# A nanobody against the flagellar protein FlaG

Our target was FlaG, a flagellar protein from the TACK group of archaea. The site lay mostly on beta strands, with a few loop residues alongside.

The target sequence, possibly a single domain, was: MLAVVVPIGGVILSQGLGETNELNQRLITTGPETSNSLREDLIFEHIRFEPKSDTVTISIRNIGTIQTSVDKITVVKMDTQEVIFSQSNLASLMMIKDSGDISFKADLPNATPEEWQDSYYSNSEYKISIITGRGNFFDTIARPFNT

The starting nanobody was: DVQLVESGGGLVQAGGSLRLSCAASGFTFSDYNMYWGRQAPGKGREWVSGIDDDGDIIAYASSVKGRFTISRDNAKNTLYLQMNNLKPEDTALYYCVKDPNKNVVIKFPHFPPGYWGQGTQVTVSS

Computed backbone of the complex, before any changes:
Amino acid sequence: MLAVVVPIGGVILSQGLGETNELNQRLITTGPETSNSLREDLIFEHIRFEPKSDTVTISIRNIGTIQTSVDKITVVKMDTQEVIFSQSNLASLMMIKDSGDISFKADLPNATPEEWQDSYYSNSEYKISIITGRGNFFDTIARPFNT
Amino acid sequence: DVQLVESGGGLVQAGGSLRLSCAASGFTFSDYNMYWGRQAPGKGREWVSGIDDDGDIIAYASSVKGRFTISRDNAKNTLYLQMNNLKPEDTALYYCVKDPNKNVVIKFPHFPPGYWGQGTQVTVSS
């Protein structure tokens, strides 16, 4: 896609005119939504890996200036790149200044009965990612039982 | 045709106990997370407690933790809330709520997701 070019002499190339019109329409249709996307901001306040369980609880806060929808969560074991949790279509609304928890069971094959306490899982780091309804991406890295 | 029918509310003295029940129909109860919400007079709806489909993940609002116990019986399609050491500030209309999400228990403070029942009144006198 060609960038918008300021014309000299008031003439835009025929190809540039068609693409310029399309770009202007995209800017018009995405302008307010792009500004709202820049107002989203989430922080991870705490990540808890429950002992003798496969449960993870993430605590987050909306510190942005607009409401945010949490739409997707993933958890990846960083040393192996295993995806141990993924859920889309959450559509879970956080108002400005809200804080809250999201809890789920990770996929920890061959870890029963110790689950998070199994050394294969507890001795690793995990990338926890949230994608919002506007498509923004927020992540953090956490380690089970970090003392 | 989701139906959630709450019962077990009533008038109770402070320090007392009540057990709420919610009979669920119109969906496969055992597939869904469930929670309790409440609405005090003149206030917005508030998330109280949540439980996942098999009862492994349980969460409580800080105001009720240690006093309330959520449970479910999937064979009877019934959700329960045991409320102990009740306080006047627990006075509210209590709602059973079906979570649209299956794999995640979400505790957000203002507009809990889901389909809400009609509620059962709990009144705690001082």
């Amino acid at each position: 896609m060609l960038a918008v070019v300021v014309p000299i002499g008031g003439v835009i190339l025929s190809q540039g005119l068609g693409e310029t019109n399309e770009l202007n329409q995209r800017l018009i249709t995405t302008g307010p939504e792009t500004s709202n996307s820049l107002r989203e901001d989430l922080i991870f306040e705490h990540i808890r890996f429950e002992p003798k369980s496969d449960t993870v609880t993430i605590s987050i806060r909306n510190i942005g200036t607009i409401q945010t929808s949490v739409d997707k969560i993933t958890v990846v074991k960083m040393d192996t790149q295993e995806v141990i949790f993924s859920q889309s279509n959450l559509a879970s609304l956080m108002m400005i200044k809200d804080s809250g928890d999201i809890s789920f069971k990770a996929d920890l094959p061959n870890a029963t009965p110790e689950e998070w306490q199994d050394s294969y899982y507890s001795n690793s780091e995990y990338k926890i990612s949230i994608i919002t309804g506007r498509g923004n991406f927020f992540d953090t890295i956490a380690r089970p039982f970090n003392t | 045709d989701v139906q959630l029918v709450e019962s077990g509310g009533g008038l109770v003295q402070a320090g007392g106990s009540l057990r709420l029940s919610c009979a669920a129909s119109g969906f496969t109860f055992s597939d869904y997370n469930m929670y309790w919400g409440r609405q005090a007079p003149g206030k917005g709806r508030e998330w109280v407690s949540g439980i996942d489909d098999d009862g492994d993940i349980i969460a409580y609002a800080s105001s009720v933790k240690g006093r309330f116990t959520i449970s479910r019986d999937n064979a009877k399609n019934t959700l329960y809330l045991q409320m102990n050491n009740l306080k006047p500030e627990d006075t509210a209309l209590y709602y059973c709520v079906k979570d649209p999400n299956k794999n995640v228990v979400i505790k957000f403070p203002h507009f809990p997701p889901g389909y809400w029942g009609q509620g059962t009144q709990v009144t705690v006198s001082s």

All structures and outcomes here were computed rather than measured, so they may be mistaken. Numbering runs sequentially along each chain, without an antibody scheme. Each mutant changed the nanobody's parent sequence, meaning the best design so far. The starting design could not be placed reliably on FlaG.

## The CDR2 and CDR3 loops

The first mutant changed isoleucine 57 to tyrosine in CDR2 and histidine 110 to arginine in CDR3, and it ranked worse. Neither it nor the parent had a dependable pose, so contacts could not explain why.

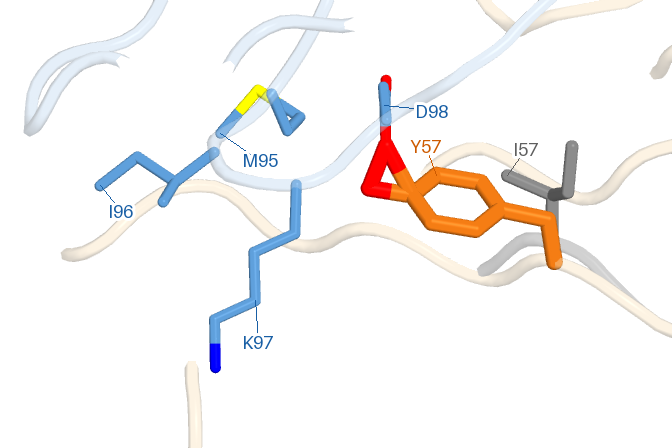
Isoleucine 57 to tyrosine, with the old binder laid onto the new pose, showing the old side chain in gray, the new in orange, and target Met95, Ile96, Lys97 and Asp98 in blue. Throughout, dashed lines are the polar contacts of just the one model drawn; only those that persist from model to model count as bonds in the text.

Changing aspartate 56 to glutamate in CDR2 left the ranking about the same. The longer side chain kept its charge, the placement stayed uncertain, and the parent remained.

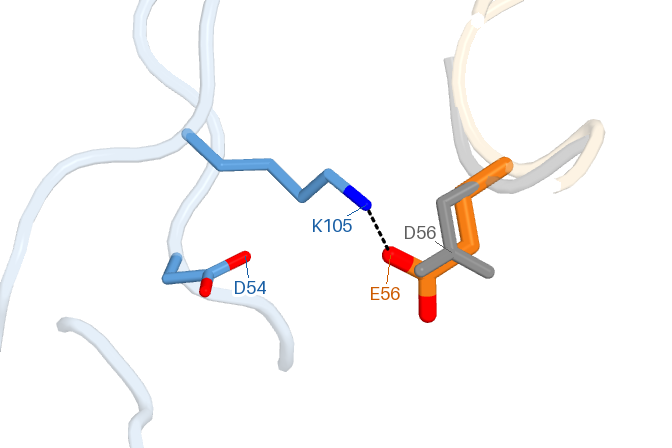
Aspartate 56 to glutamate, with target Asp54 and Lys105.

Two CDR3 changes, asparagine 103 to leucine and valine 105 to leucine, were predicted to strengthen binding greatly. A credible pose emerged, with Leu103 against target Phe85 and Gln87, and the backbone of Leu105 hydrogen-bonded to that of target Ser103. Added hydrophobic surface may have helped seat the loop, though neither change could take sole credit. This became the parent sequence.

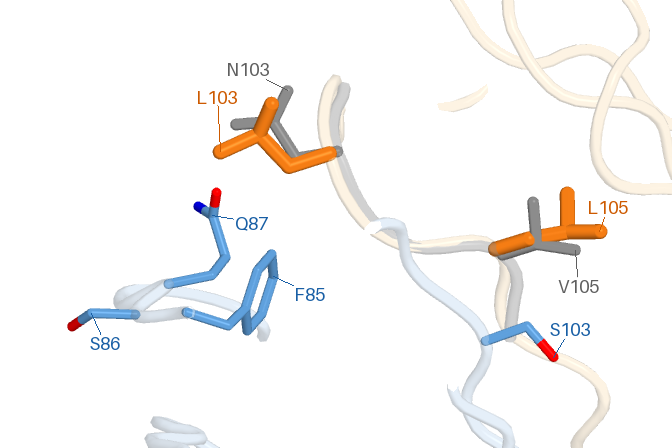
Asparagine 103 to leucine and valine 105 to leucine, with target Phe85, Gln87 and Ser103.

Further along CDR3, histidine 110 to serine made little difference to predicted affinity and was not kept. Serine preserved the hydrogen bond to target Asp98 but gave up histidine's contact with target Met95, suggesting that this packing was dispensable.

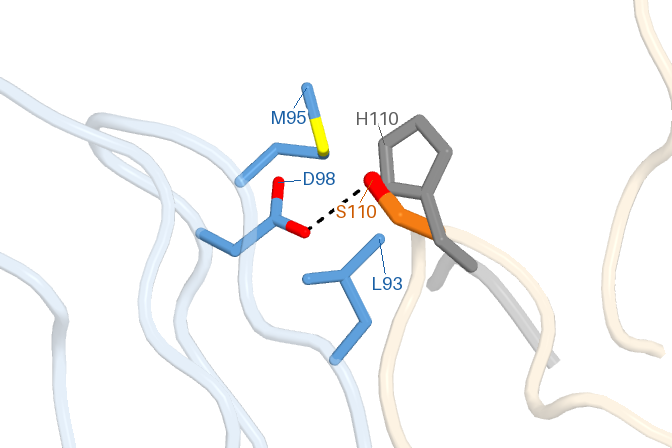
Histidine 110 to serine, with target Leu93, Met95 and Asp98.

## Along the target strand from Asp101 to Lys105

Combining aspartate 56 to glutamate with leucine 105 to tyrosine was expected to reduce affinity. Glu56 kept the salt bridge to target Lys105 but stopped packing against it, and sat near the like charge of target Asp54. Tyr105 hydrogen-bonded to target Ser92 and lay against it and Ile102, but lost the backbone bond to target Ser103.

Elsewhere, binder Asp53 gained a salt bridge to target Lys105 and binder Leu103 reached target Leu90 and Ile102, while binder Val104 left target Phe85, Gln87 and Leu90. The gains apparently did not repay the losses.

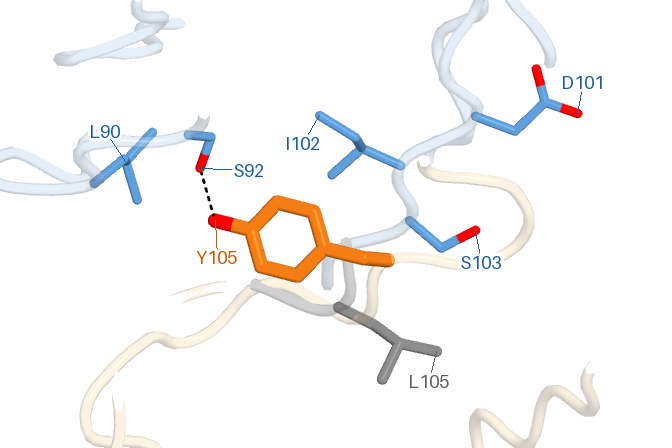
Leucine 105 to tyrosine, with target Ser92, Ile102 and Ser103.

Lysine 107 to phenylalanine, in CDR3, was predicted to stabilize the complex and entered the parent sequence. Both residues made the same main-chain hydrogen bond with target Asp101, so the contacts left the gain unexplained.

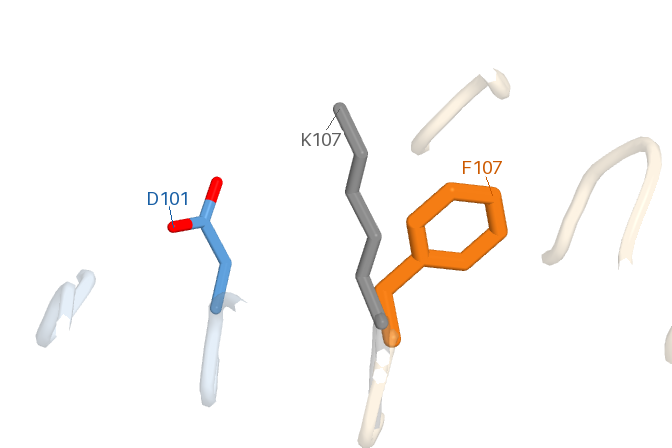
Lysine 107 to phenylalanine, with target Asp101.

The mutant carrying leucine 105 to valine and phenylalanine 107 to leucine ranked worse. The backbone bonds to target Ser103 and Asp101 survived. Binder Val104 gained contact with target Phe104, while binder Ile106 lost target Leu90, so the smaller side chains may have shifted their neighbors' packing.

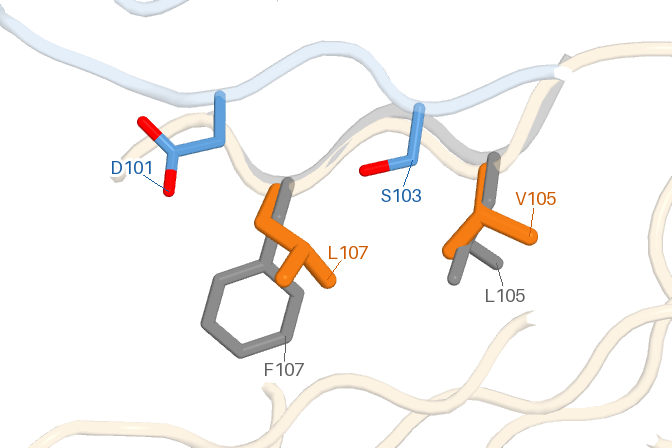
Leucine 105 to valine and phenylalanine 107 to leucine, with target Asp101 and Ser103.

On its own, phenylalanine 107 to tyrosine was predicted to weaken binding. The backbone bond to target Asp101 persisted, and no contact revealed why an added hydroxyl should cost anything.

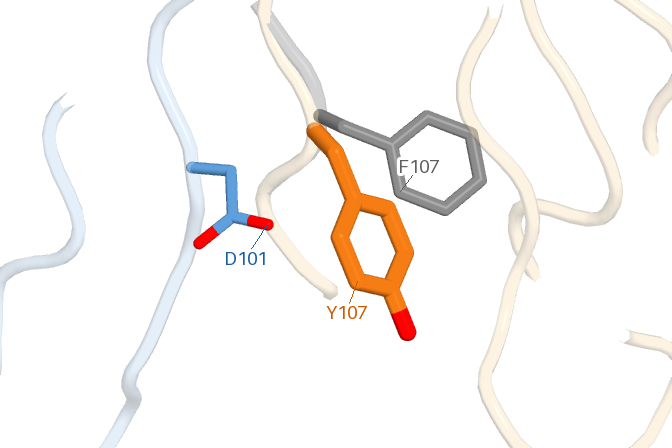
Phenylalanine 107 to tyrosine, with target Asp101.

## Around target Phe85, Leu90 and Phe104

Isoleucine 57 to leucine, together with asparagine 101 to aspartate in CDR3, was predicted to destabilize the complex. Like isoleucine, Leu57 rested on target Thr55, Ser103 and Phe104. Binder Asn101 had leaned on target Leu90, whereas aspartate only grazed target Gln87. A charge may have been unwelcome beside that leucine, but the two changes were not separated.

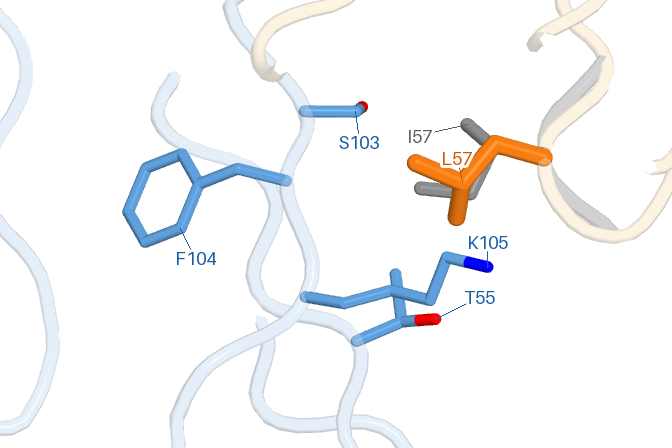
Isoleucine 57 to leucine, with target Thr55, Ser103, Phe104 and Lys105.

With asparagine 101 to methionine and valine 104 to tryptophan, the design ranked far worse. It no longer had a reliable pose. Asn101 had contacted target Leu90, and Val104 had nestled among target Phe85, Gln87 and Leu90. Tryptophan was plausibly too bulky there, although methionine may have contributed.

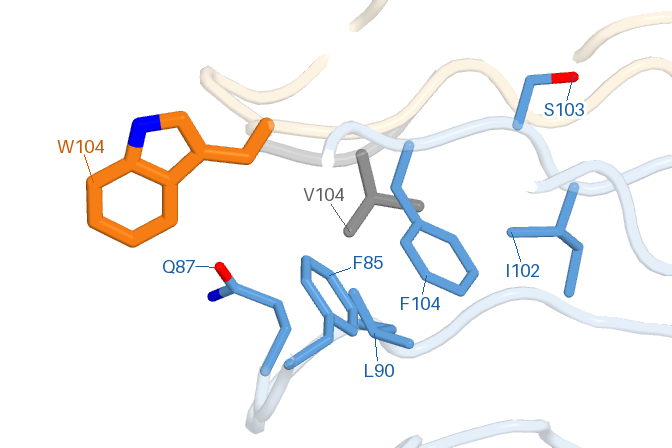
Valine 104 to tryptophan, with target Phe85, Gln87 and Leu90.

Leucine 105 to serine was expected to reduce affinity sharply. Leucine had made the backbone bond to target Ser103, and with serine the whole placement became uncertain. Since serine offers the same backbone groups, leucine's side chain may have helped hold the loop in shape.

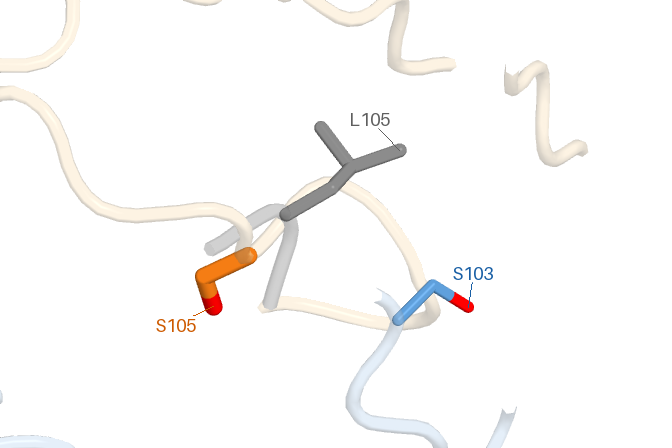
Leucine 105 to serine, with the mutant laid onto the earlier design's pose beside target Ser103.

Pairing leucine 103 to asparagine with phenylalanine 107 to isoleucine was predicted to weaken binding. Asn103 exchanged packing against target Phe85 and Gln87 for a hydrogen bond to Gln87. Ile107 kept the backbone bond to target Asp101 and added packing there, while binder Phe108 reached target Leu93. New contacts evidently did not guarantee a better ranking.

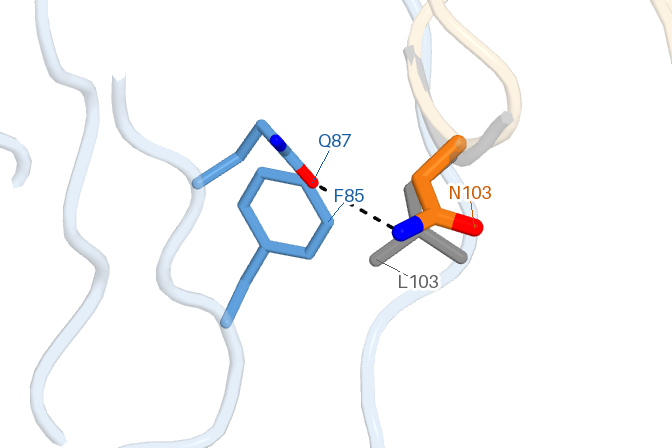
Leucine 103 to asparagine, with target Phe85 and Gln87.

## CDR3 near target Ser92, and the flanking contacts

Phenylalanine 111 to tyrosine was expected to enhance affinity, and it was carried into the parent sequence. Phenylalanine had made no lasting contact with FlaG, whereas tyrosine settled against target Ser92. Its hydroxyl may have suited that polar neighbor.

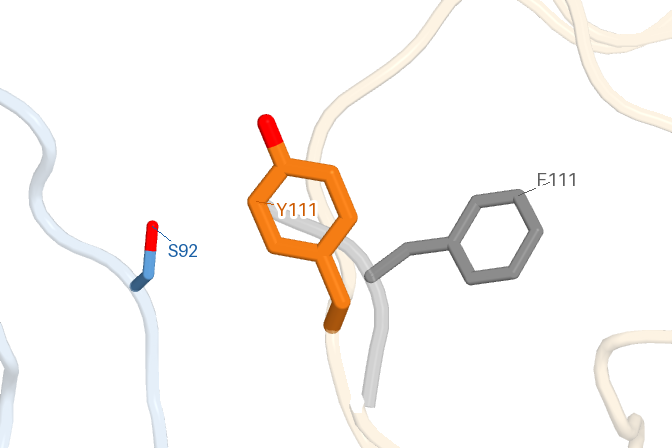
Phenylalanine 111 to tyrosine, with target Ser92.

Leucine 105 to lysine plus phenylalanine 108 to arginine was predicted to destabilize the complex severely. In the parent, Leu105 bonded to the backbone of target Ser103, and Phe108 sat among target Ile60, Val70, Ser92, Met94, Gly100 and Ile102. The mutant had no trustworthy pose. That largely hydrophobic pocket would probably resist a charge, though losing Leu105 had already proved costly alone.

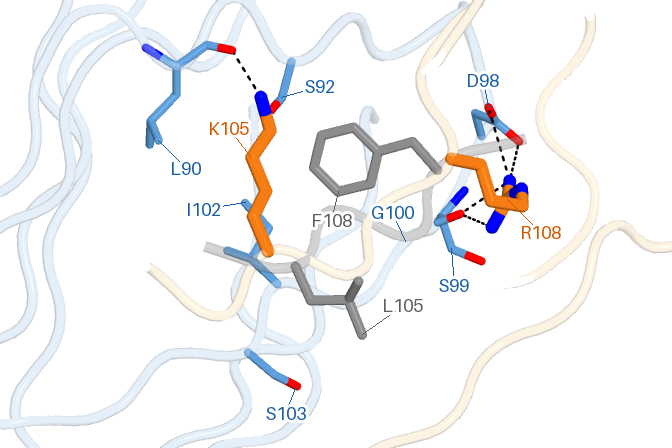
Phenylalanine 108 to arginine and leucine 105 to lysine, with target Ser92, Gly100, Ile102 and Ser103.

A mutant with asparagine 101 to valine and histidine 110 to tyrosine ranked far worse. Asn101 had only brushed target Asn89 and Leu90, and valine brushed just the latter. Tyr110 lost the packing with target Met95 and the hydrogen bond to target Asp98, merely skimming Leu93 and Asp98. Binder Tyr111 also left target Ser92, so the larger ring at 110 may have displaced this stretch of the loop.

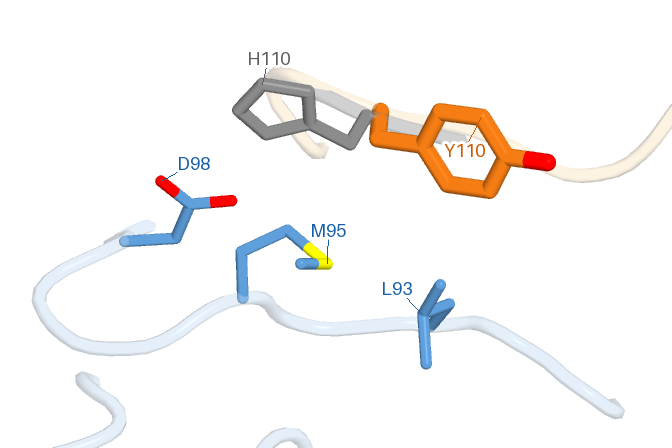
Histidine 110 to tyrosine, with target Leu93, Met95 and Asp98.

Aspartate 56 to asparagine, alongside phenylalanine 107 to tyrosine, was predicted to weaken binding greatly. Neutral Asn56 lost the salt bridge and most contact with target Lys105, which binder Ile57 now touched. Tyr107 kept its backbone bond and packed against target Asp101, but binder Tyr111 lost target Ser92. The missing charge probably compounded the penalty seen earlier for Tyr107.

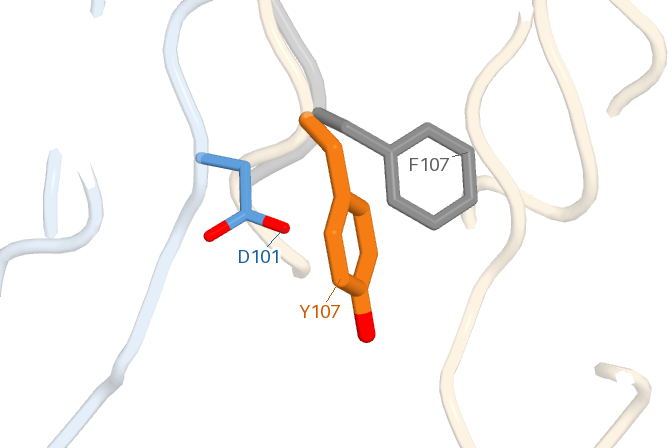
Phenylalanine 107 to tyrosine, beside target Asp101.

Leucine 103 to asparagine with proline 112 to arginine, both in CDR3, ranked better and became the parent sequence. Asn103 replaced packing against target Gln87 with a hydrogen bond. Pro112 had lightly touched target Leu93, while arginine found no consistent partner. Because Asn103 had also appeared in a worse mutant, replacing proline may have helped, but neither change was tested alone.

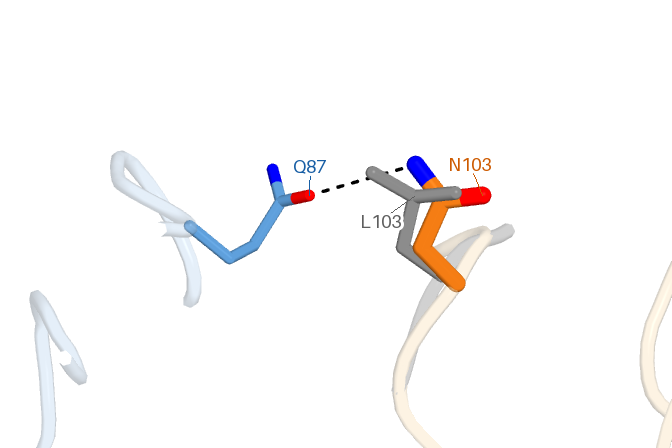
Leucine 103 to asparagine, with target Gln87.

## The whole interface

That mutant was the best overall, ranking far better than the start, with a confidently predicted interface. It carried Leu105, Phe107, Tyr111 and Arg112, with position 103 back at its original asparagine.

Its sequence was: DVQLVESGGGLVQAGGSLRLSCAASGFTFSDYNMYWGRQAPGKGREWVSGIDDDGDIIAYASSVKGRFTISRDNAKNTLYLQMNNLKPEDTALYYCVKDPNKNVLIFFPHYRPGYWGQGTQVTVSS

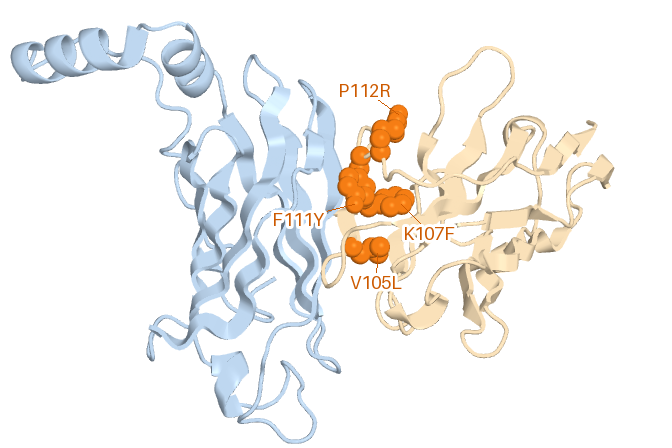
The final complex, with the target in pale blue, the binder in pale orange, and side chains that differ from the start as orange spheres.

What did FlaG want from a binder? The predictions favored a CDR3 running along the target strand, with Leu105 and Phe107 bonding to the backbone of target Ser103 and Asp101. Alternating with them, hydrophobic side chains faced FlaG: compact Val104 against target Phe85 and Leu90, Ile106 against target Ser92 and Ile102, and aromatic Phe108 in the pocket by target Ile60 and Val70.

Around that core, they favored tyrosine at 111 and a modestly sized hydrogen-bonding residue at 110, either histidine or serine. Position 103 took leucine or asparagine, depending on context. In CDR2, Ile57 supplied packing, while acidic Asp54 and Asp56 paired with target Lys105.

The clearest things to avoid were serine at 105 and lysine or tyrosine at 107. With less certainty, because the changes came in pairs, the predictions also disfavored other replacements at those two positions, bulky rings at 104 or 110, a charge at 108, and loss of the acid at 56.